Client: A tryptophan sits in a loop at the site on this target, an acylphosphatase from unclassified Elusimicrobiota. How does my 90-residue minibinder meet it?

Target sequence: MRMHMLIKGKVQGVGYRFFTVQAANKMGLKGWVQNLPDGDVEAEVQGTEELISSFVNHLKKGHAWARVDSMQTEPLPEKSGESDFEIRG

Starting binder: GKFTKEVIERIKEKFDDEFGPKEAKEILEILKEAKKNAKEIKDKKDRKRFEELVKSFEDIVDNNKKISDKILMKLMGVLFEIIPILVKAQ

Predicted complex (target, then binder):
């Protein structure tokens, strides 16, 4: 399955994108993460439903320097050809 | 306390740009200095774990002449286990 994520809160300038990449790669998930101009973080993640659920929970609670106020998720069509999880911007 | 807050701020400063081999080595030096003052972490279990994690970080850096992207991921993992200990000890 593939999931779009919009993450709001104190999530920029606190190493959140590095935290996200490390978590995704450890779980074997594919996709990307980026900072948005408005201070939000945007991501796409692909993997099993179980691993994506664990990843979402980890991103909400797991980074001591961040404060996640909300996380909006939306299913997407799966992509082929991704080998890892990367920072896009 | 003030000690752990200072360590946290020095590590945060290294995340402002990129996390590459240079940043990893600079963070290691900060962690080694922090390890010398580990008694500032009052919880004995957290202190022992902090010292073990810093040694793991050091060993990974010292055993890899060239720090690849894969090694950087391992170092990030260790660092993200260290950070909560420091934040709790503030």
């Amino acid at each position: 399955m593939r999931m779009h994520m919009l993450i709001k809160g104190k999530v920029q300038g606190v190493g959140y994108r590095f935290f996200t990449v490390q978590a995704a790669n450890k779980m074997g998930l594919k996709g990307w993460v980026q900072n948005l101009p408005d201070g939000d973080v945007e991501a796409e993640v692909q993997g099993t439903e179980e691993l994506i659920s664990s990843f979402v929970n980890h991103l909400k609670k797991g980074h001591a320097w961040a404060r996640v106020d909300s996380m909006q998720t939306e299913p997407l069509p799966e992509k082929s050809g991704e080998s890892d999880f990367e920072i896009r911007g | 306390g003030k000690f752990t807050k200072e360590v946290i701020e020095r590590i945060k400063e290294k995340f402002d740009d990129e996390f590459g081999p240079k940043e990893a080595k600079e963070i290691l030096e900060i962690l080694k200095e922090a390890k010398k003052n580990a008694k500032e972490i009052k919880d004995k279990k957290d202190r022992k774990r902090f010292e073990e994690l810093v040694k793991s970080f050091e060993d990974i850096v010292d055993n890899n002449k060239k720090i690849s992207d894969k090694i950087l991921m391992k170092l990030m993992g260790v660092l993200f286990e260290i950070i909560p200990i420091l934040v709790k000890a503030q």

Consultant: That is the target's W65, and binder residues I8, I11 and K12 from helix 1 and I83 from helix 4 gather against it. Binder F15, F19, M76 and F80 touch the target's F18, while binder M73 rests on its V21. All structures and outcomes here are computational estimates, and none has been measured. Each mutant is compared with the template, the best design up to that point.

Client: What does I11->H + F80->Y do to the binder?

Consultant: Computed binding goes down. In the template, I11 lies against the target's W65, and F80 sits among its F18, F19 and H63. Both mutations bring polar groups into largely hydrophobic contacts, which may be costly, but the mutant has no reliable pose to confirm that.

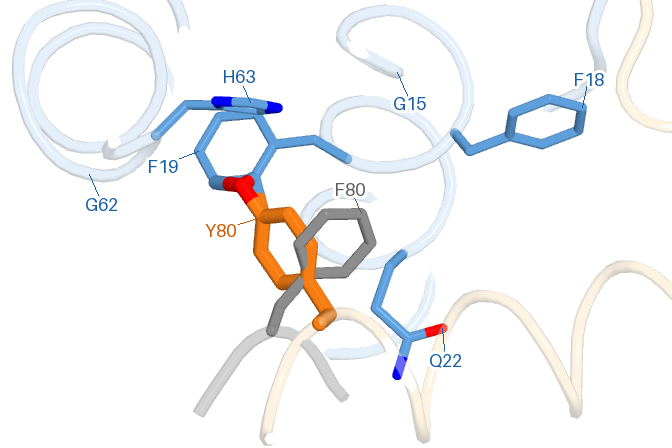
F80->Y near target F18, F19 and H63, with the old side chain in gray, the new one in orange and target residues in blue. These views use one predicted model apiece and draw its polar contacts as dashes; the discussion ignores those that don't recur across predictions.

Client: And K12->I + F80->Y?

Consultant: This pair is predicted to destabilize the complex, and its placement is uncertain. Lysine can lay its long hydrocarbon stem along a ring like the target's W65, and the shorter, branched isoleucine may do that less well. The tyrosine could equally be responsible.

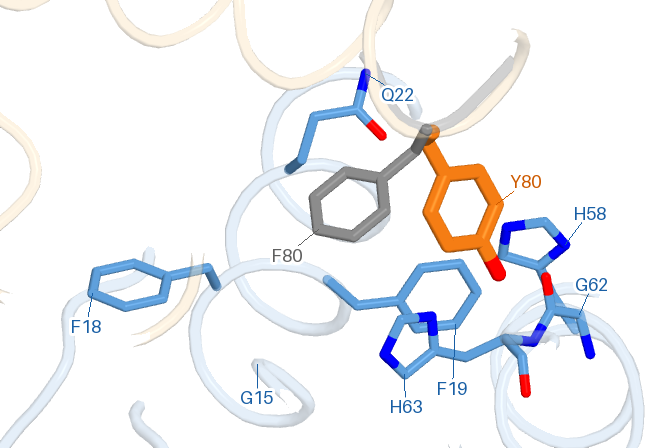
F80->Y beside target F18, F19, Q22 and H63.

Client: What about K12->L + F80->K?

Consultant: Down goes computed binding, with no dependable pose. Leucine keeps a hydrophobic side chain for the target's W65, but lysine at 80 replaces a ring with a charge. Burying that charge among the target's aromatics would probably be expensive.

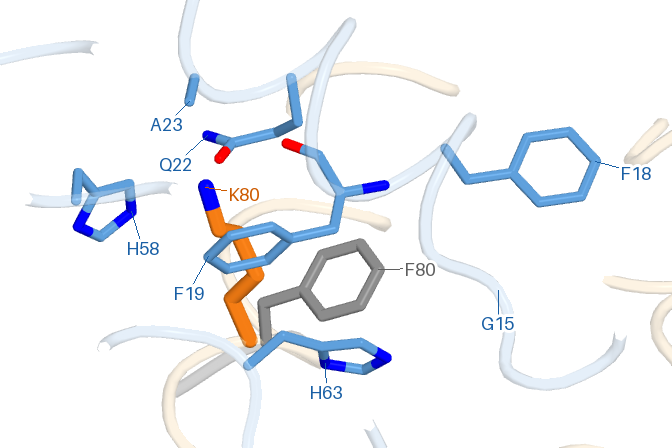
F80->K with target F18, F19 and H63 nearby.

Client: How does F19->L + I83->F fare?

Consultant: It is predicted to destabilize the complex. Binder F19 gives up the ring that touches the target's F18, while position 83 becomes bulkier beside the target's W65. Lost contact and crowding are both plausible, though the modelled arrangement is too uncertain to tell.

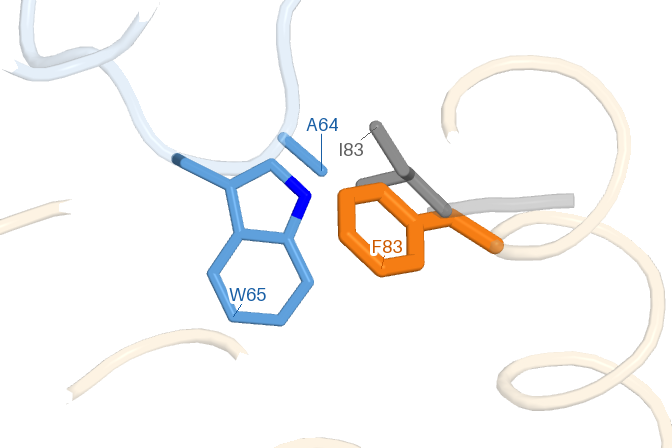
I83->F next to target A64 and W65.

Client: What happens with K22->E + N37->D?

Consultant: Computed binding is essentially unchanged. Both positions are in the binder's helix 2 and make no consistent contact with the target before or after, so the added negative charge seems to matter little there. The template stays as it is.

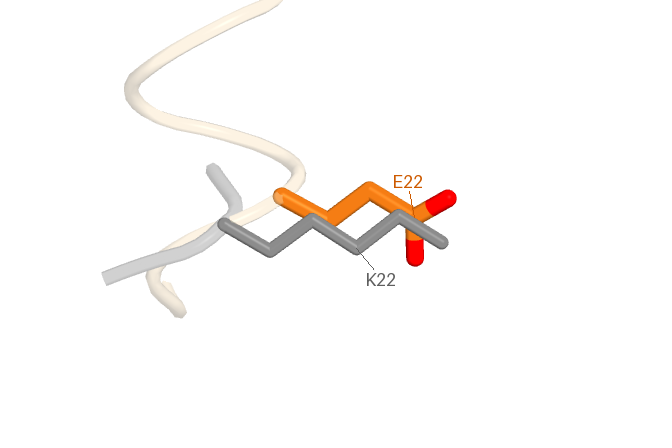
K22->E, with no target residue close enough to be drawn.

Client: And F15->Y + F80->Y?

Consultant: Computed binding falls. Both phenylalanines touch the target's F18 in the template, and each gains a hydroxyl. A buried hydroxyl needs room and a hydrogen-bond partner, and without a trustworthy pose I cannot say whether either finds them.

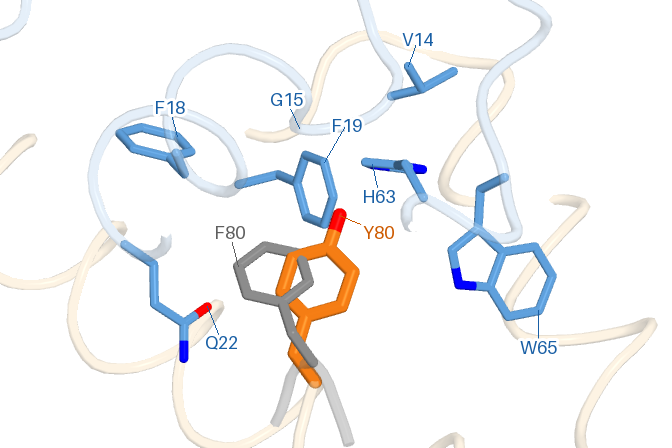
F80->Y among target V14, F18, F19, H63 and W65.

Client: Suppose the mutations are F19->L + F80->Y?

Consultant: The prediction is a less stable complex, with no clear docking arrangement. Two binder rings that meet the target's F18 change at once. Every mutant containing Y80 so far fares worse, which casts suspicion on it, but each carries a second mutation.

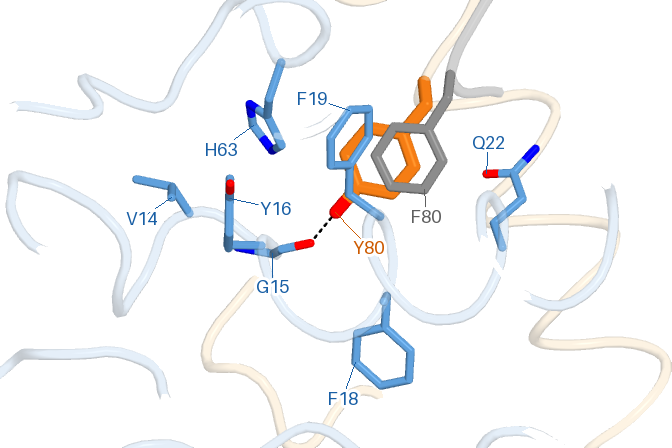
F80->Y close to target Y16, F18, F19 and H63.

Client: What about K12->Y + F80->M?

Consultant: Computed binding goes down, and the new contacts cannot be assigned. Tyrosine could in principle stack on the target's W65, and methionine keeps position 80 hydrophobic. Yet a flexible chain may be a poor substitute for a flat ring against the target's F18, F19 and H63.

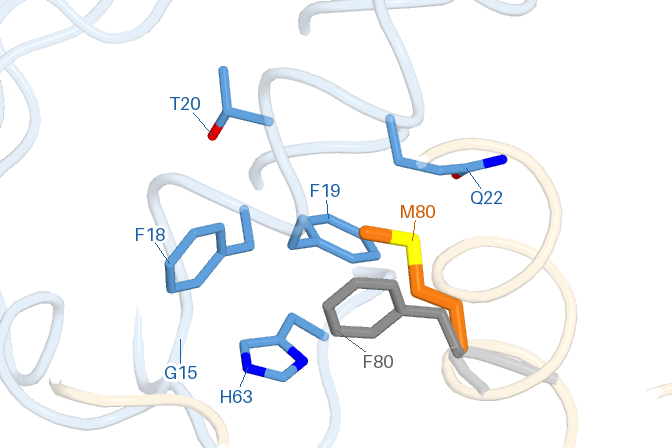
F80->M alongside target F18, F19 and H63.

Client: How about F15->M + D16->S?

Consultant: Computed binding goes up, and this mutant becomes the template. In the binder's loop, position 15 switches partners, from the target's F18 to its W65. S16 grazes the target's G13 and R17, whereas D16 has no lasting contact, and binder D17 gains a backbone hydrogen bond to that R17. A more flexible side chain and a smaller neighbour may let the loop settle closer, though their shares cannot be separated.

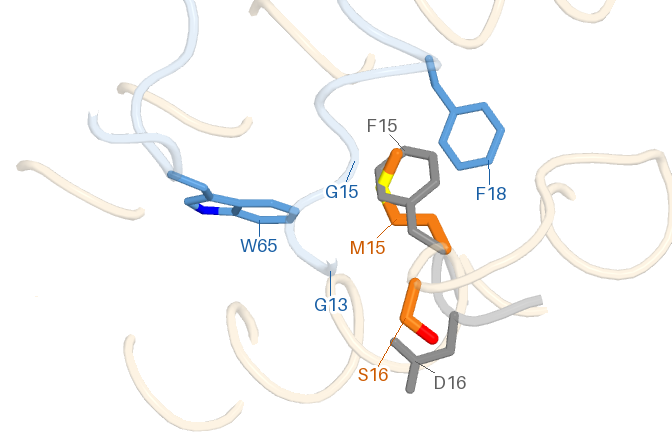
F15->M + D16->S with target G13, G15, F18 and W65.

Client: What does E18->Y + F80->T do?

Consultant: It is predicted to destabilize the complex severely, leaving no credible pose. Binder E18 only brushes the target's F18, so there is little contact to lose there, although tyrosine adds bulk. Threonine is much smaller and more polar than F80, and probably leaves a gap against the target's aromatics.

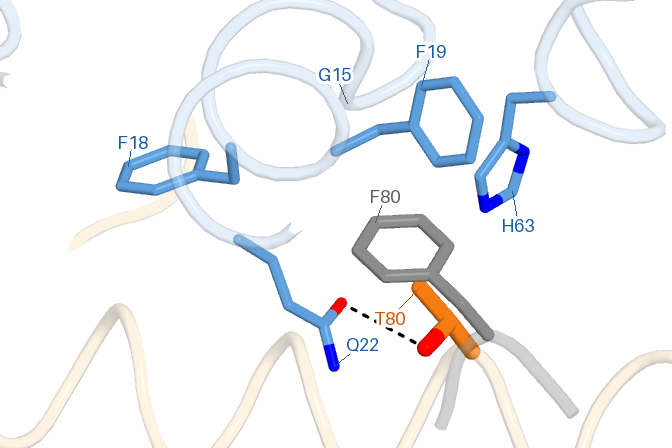
F80->T facing target F18, F19 and H63.

Client: And K12->R + M15->R?

Consultant: Computed binding drops sharply. Both template residues lie against the target's W65. Arginine can stack on tryptophan, but two large positive groups so close together may repel each other or be hard to bury. That remains a guess, since the pose is unresolved.

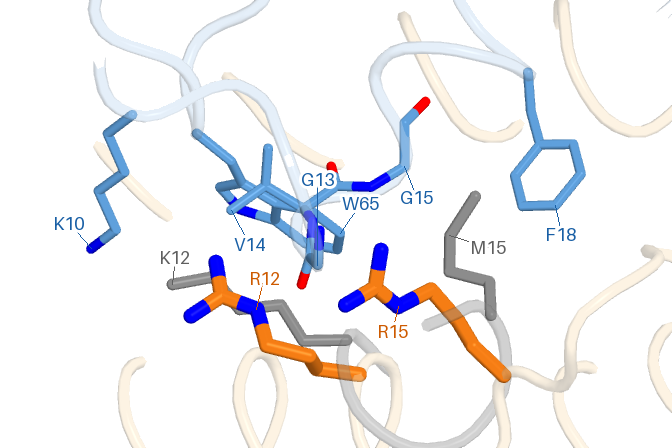
K12->R + M15->R near target K10, V14, F18 and W65.

Client: What comes of D17->F + V87->L?

Consultant: A large loss in computed binding, with no reliable placement. Binder D17 hydrogen-bonds through its backbone to the target's R17, and binder V87 touches the target's A64. Phenylalanine retains the backbone groups but trades a small carboxylate for a bulky ring, and leucine adds bulk too. Either might disturb the fit.

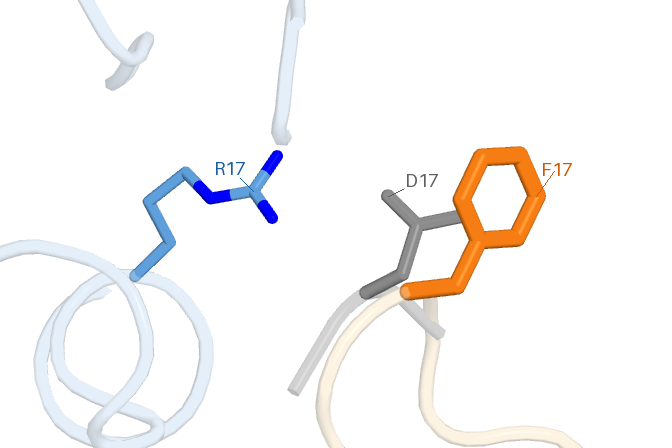
D17->F beside target R17.

Client: How does K12->H + F19->I turn out?

Consultant: Computed binding goes down. H12 still meets the target's W65, but I19 makes only glancing contact with the target's F18, where phenylalanine sits firmly. The binder shifts: its M73 reaches that F18, its M73 and M76 leave the target's Q22, and its V87 leaves the target's A64. Together with the leucine mutants, this suggests that position 19 benefits from a ring.

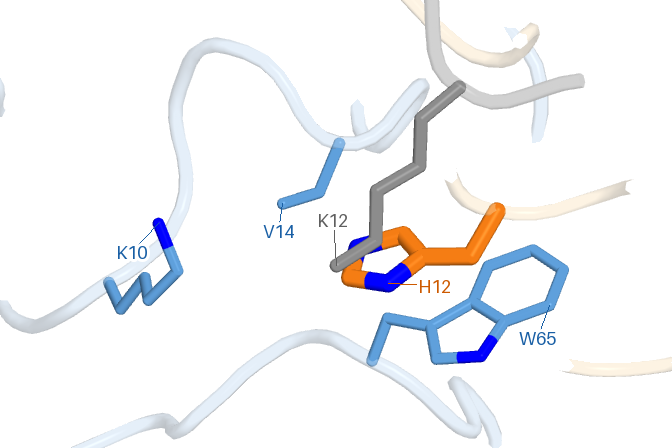
K12->H with target K10, V14 and W65.

Client: What about L72->A + M73->Q?

Consultant: This pair is predicted to stabilize the complex greatly, and it becomes the template. In helix 4, L72 has no regular target contact, while A72 lightly touches the target's F18. Position 73 moves from the target's V21 and Q22 to its F18 and I87.

The pose shifts, and the binder's loop gains contacts: M15 meets the target's V14, S16 forms a backbone-to-backbone hydrogen bond with its G15, and D17 hydrogen-bonds to the backbone of its G13. Binder M76 and V87 lose the target's Q22 and A64, respectively. The previous mutant loses those too, so the gain may lie in the better-seated loop, perhaps allowed by less bulk at 72. Neither mutation is tested alone.

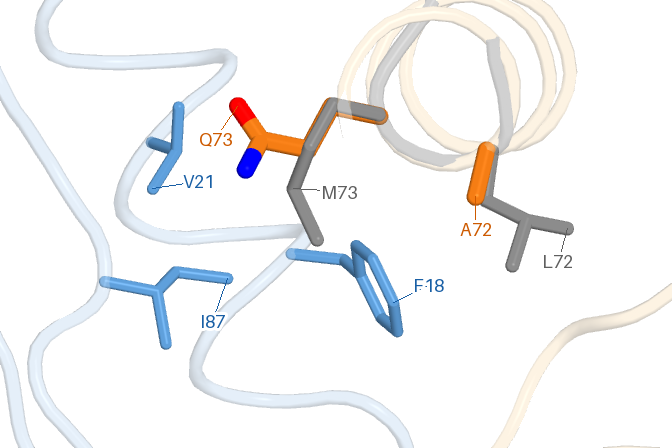
L72->A + M73->Q near target F18, V21 and I87.

Client: And I8->L + I11->L?

Consultant: Computed binding rises, so both leucines are carried into the template. These positions touch the target's W65 before and after, so the contacts alone do not explain the gain. Leucine branches farther from the backbone and favors helices more than isoleucine does, which may improve the fit or steady helix 1.

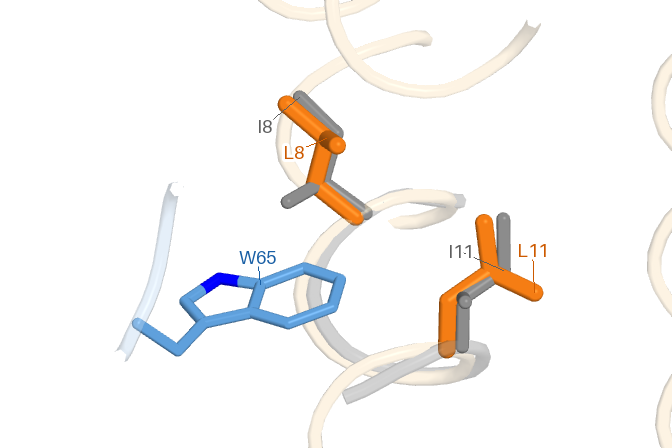
I8->L + I11->L against target W65.

Client: What does D17->L + G77->Q do?

Consultant: Computed binding goes down steeply, and the pose becomes uncertain. In the template, binder D17 nestles against the target's G13 and hydrogen-bonds to the backbone of its G13, V14 and G15, as well as to its N35. Backbone NH groups in such a loop suit a carboxylate, and leucine's side chain cannot accept hydrogen bonds. Binder G77 just skims the target's Q22, so glutamine there might also crowd the interface.

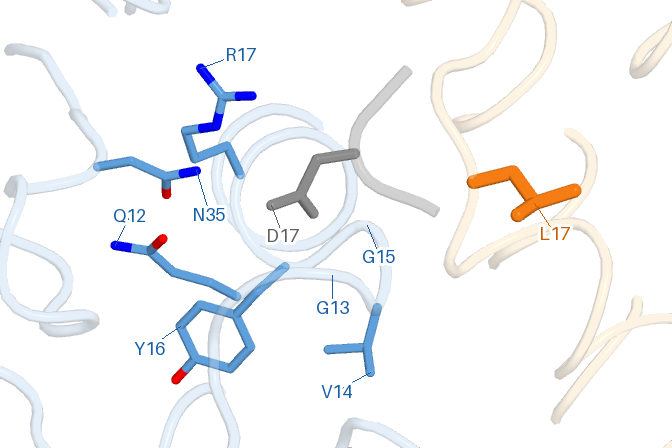
D17->L by target G13, V14, G15, R17 and N35.

Client: Which design is best overall?

Consultant: The one carrying I8->L + I11->L + F15->M + D16->S + L72->A + M73->Q. Its computed binding is far above that of the start, and its interface is predicted with confidence.

Final binder: GKFTKEVLERLKEKMSDEFGPKEAKEILEILKEAKKNAKEIKDKKDRKRFEELVKSFEDIVDNNKKISDKIAQKLMGVLFEIIPILVKAQ

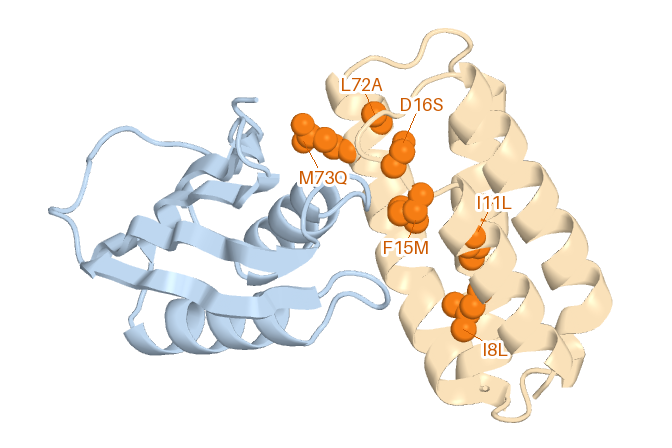
The whole final complex, with the target in pale blue, the binder in pale orange and side chains that differ from the start as orange spheres.

Client: So what does this target want from a binder?

Consultant: The predictions favor hydrophobic cover for two aromatic patches, plus a polar anchor. Around the target's W65, they favor binder L8, L11, M15 and I83, along with K12. At the target's F18, they favor phenylalanines at binder positions 19 and 80, supported by M76, with F80 also reaching the target's F19 and H63. A small residue at 72 paired with glutamine at 73 suits the edge by the target's F18 and I87. For the anchor, they favor serine at 16 and aspartate at 17, hydrogen-bonding to the target's G13 to G15 loop, with the aspartate also reaching its N35.

They disfavor replacing either phenylalanine, putting a hydrophobic residue at 17, or crowding arginines against the target's W65, and no replacement tried for K12 appears in an improved mutant. Because the mutations come in pairs, these preferences are inferences about each position.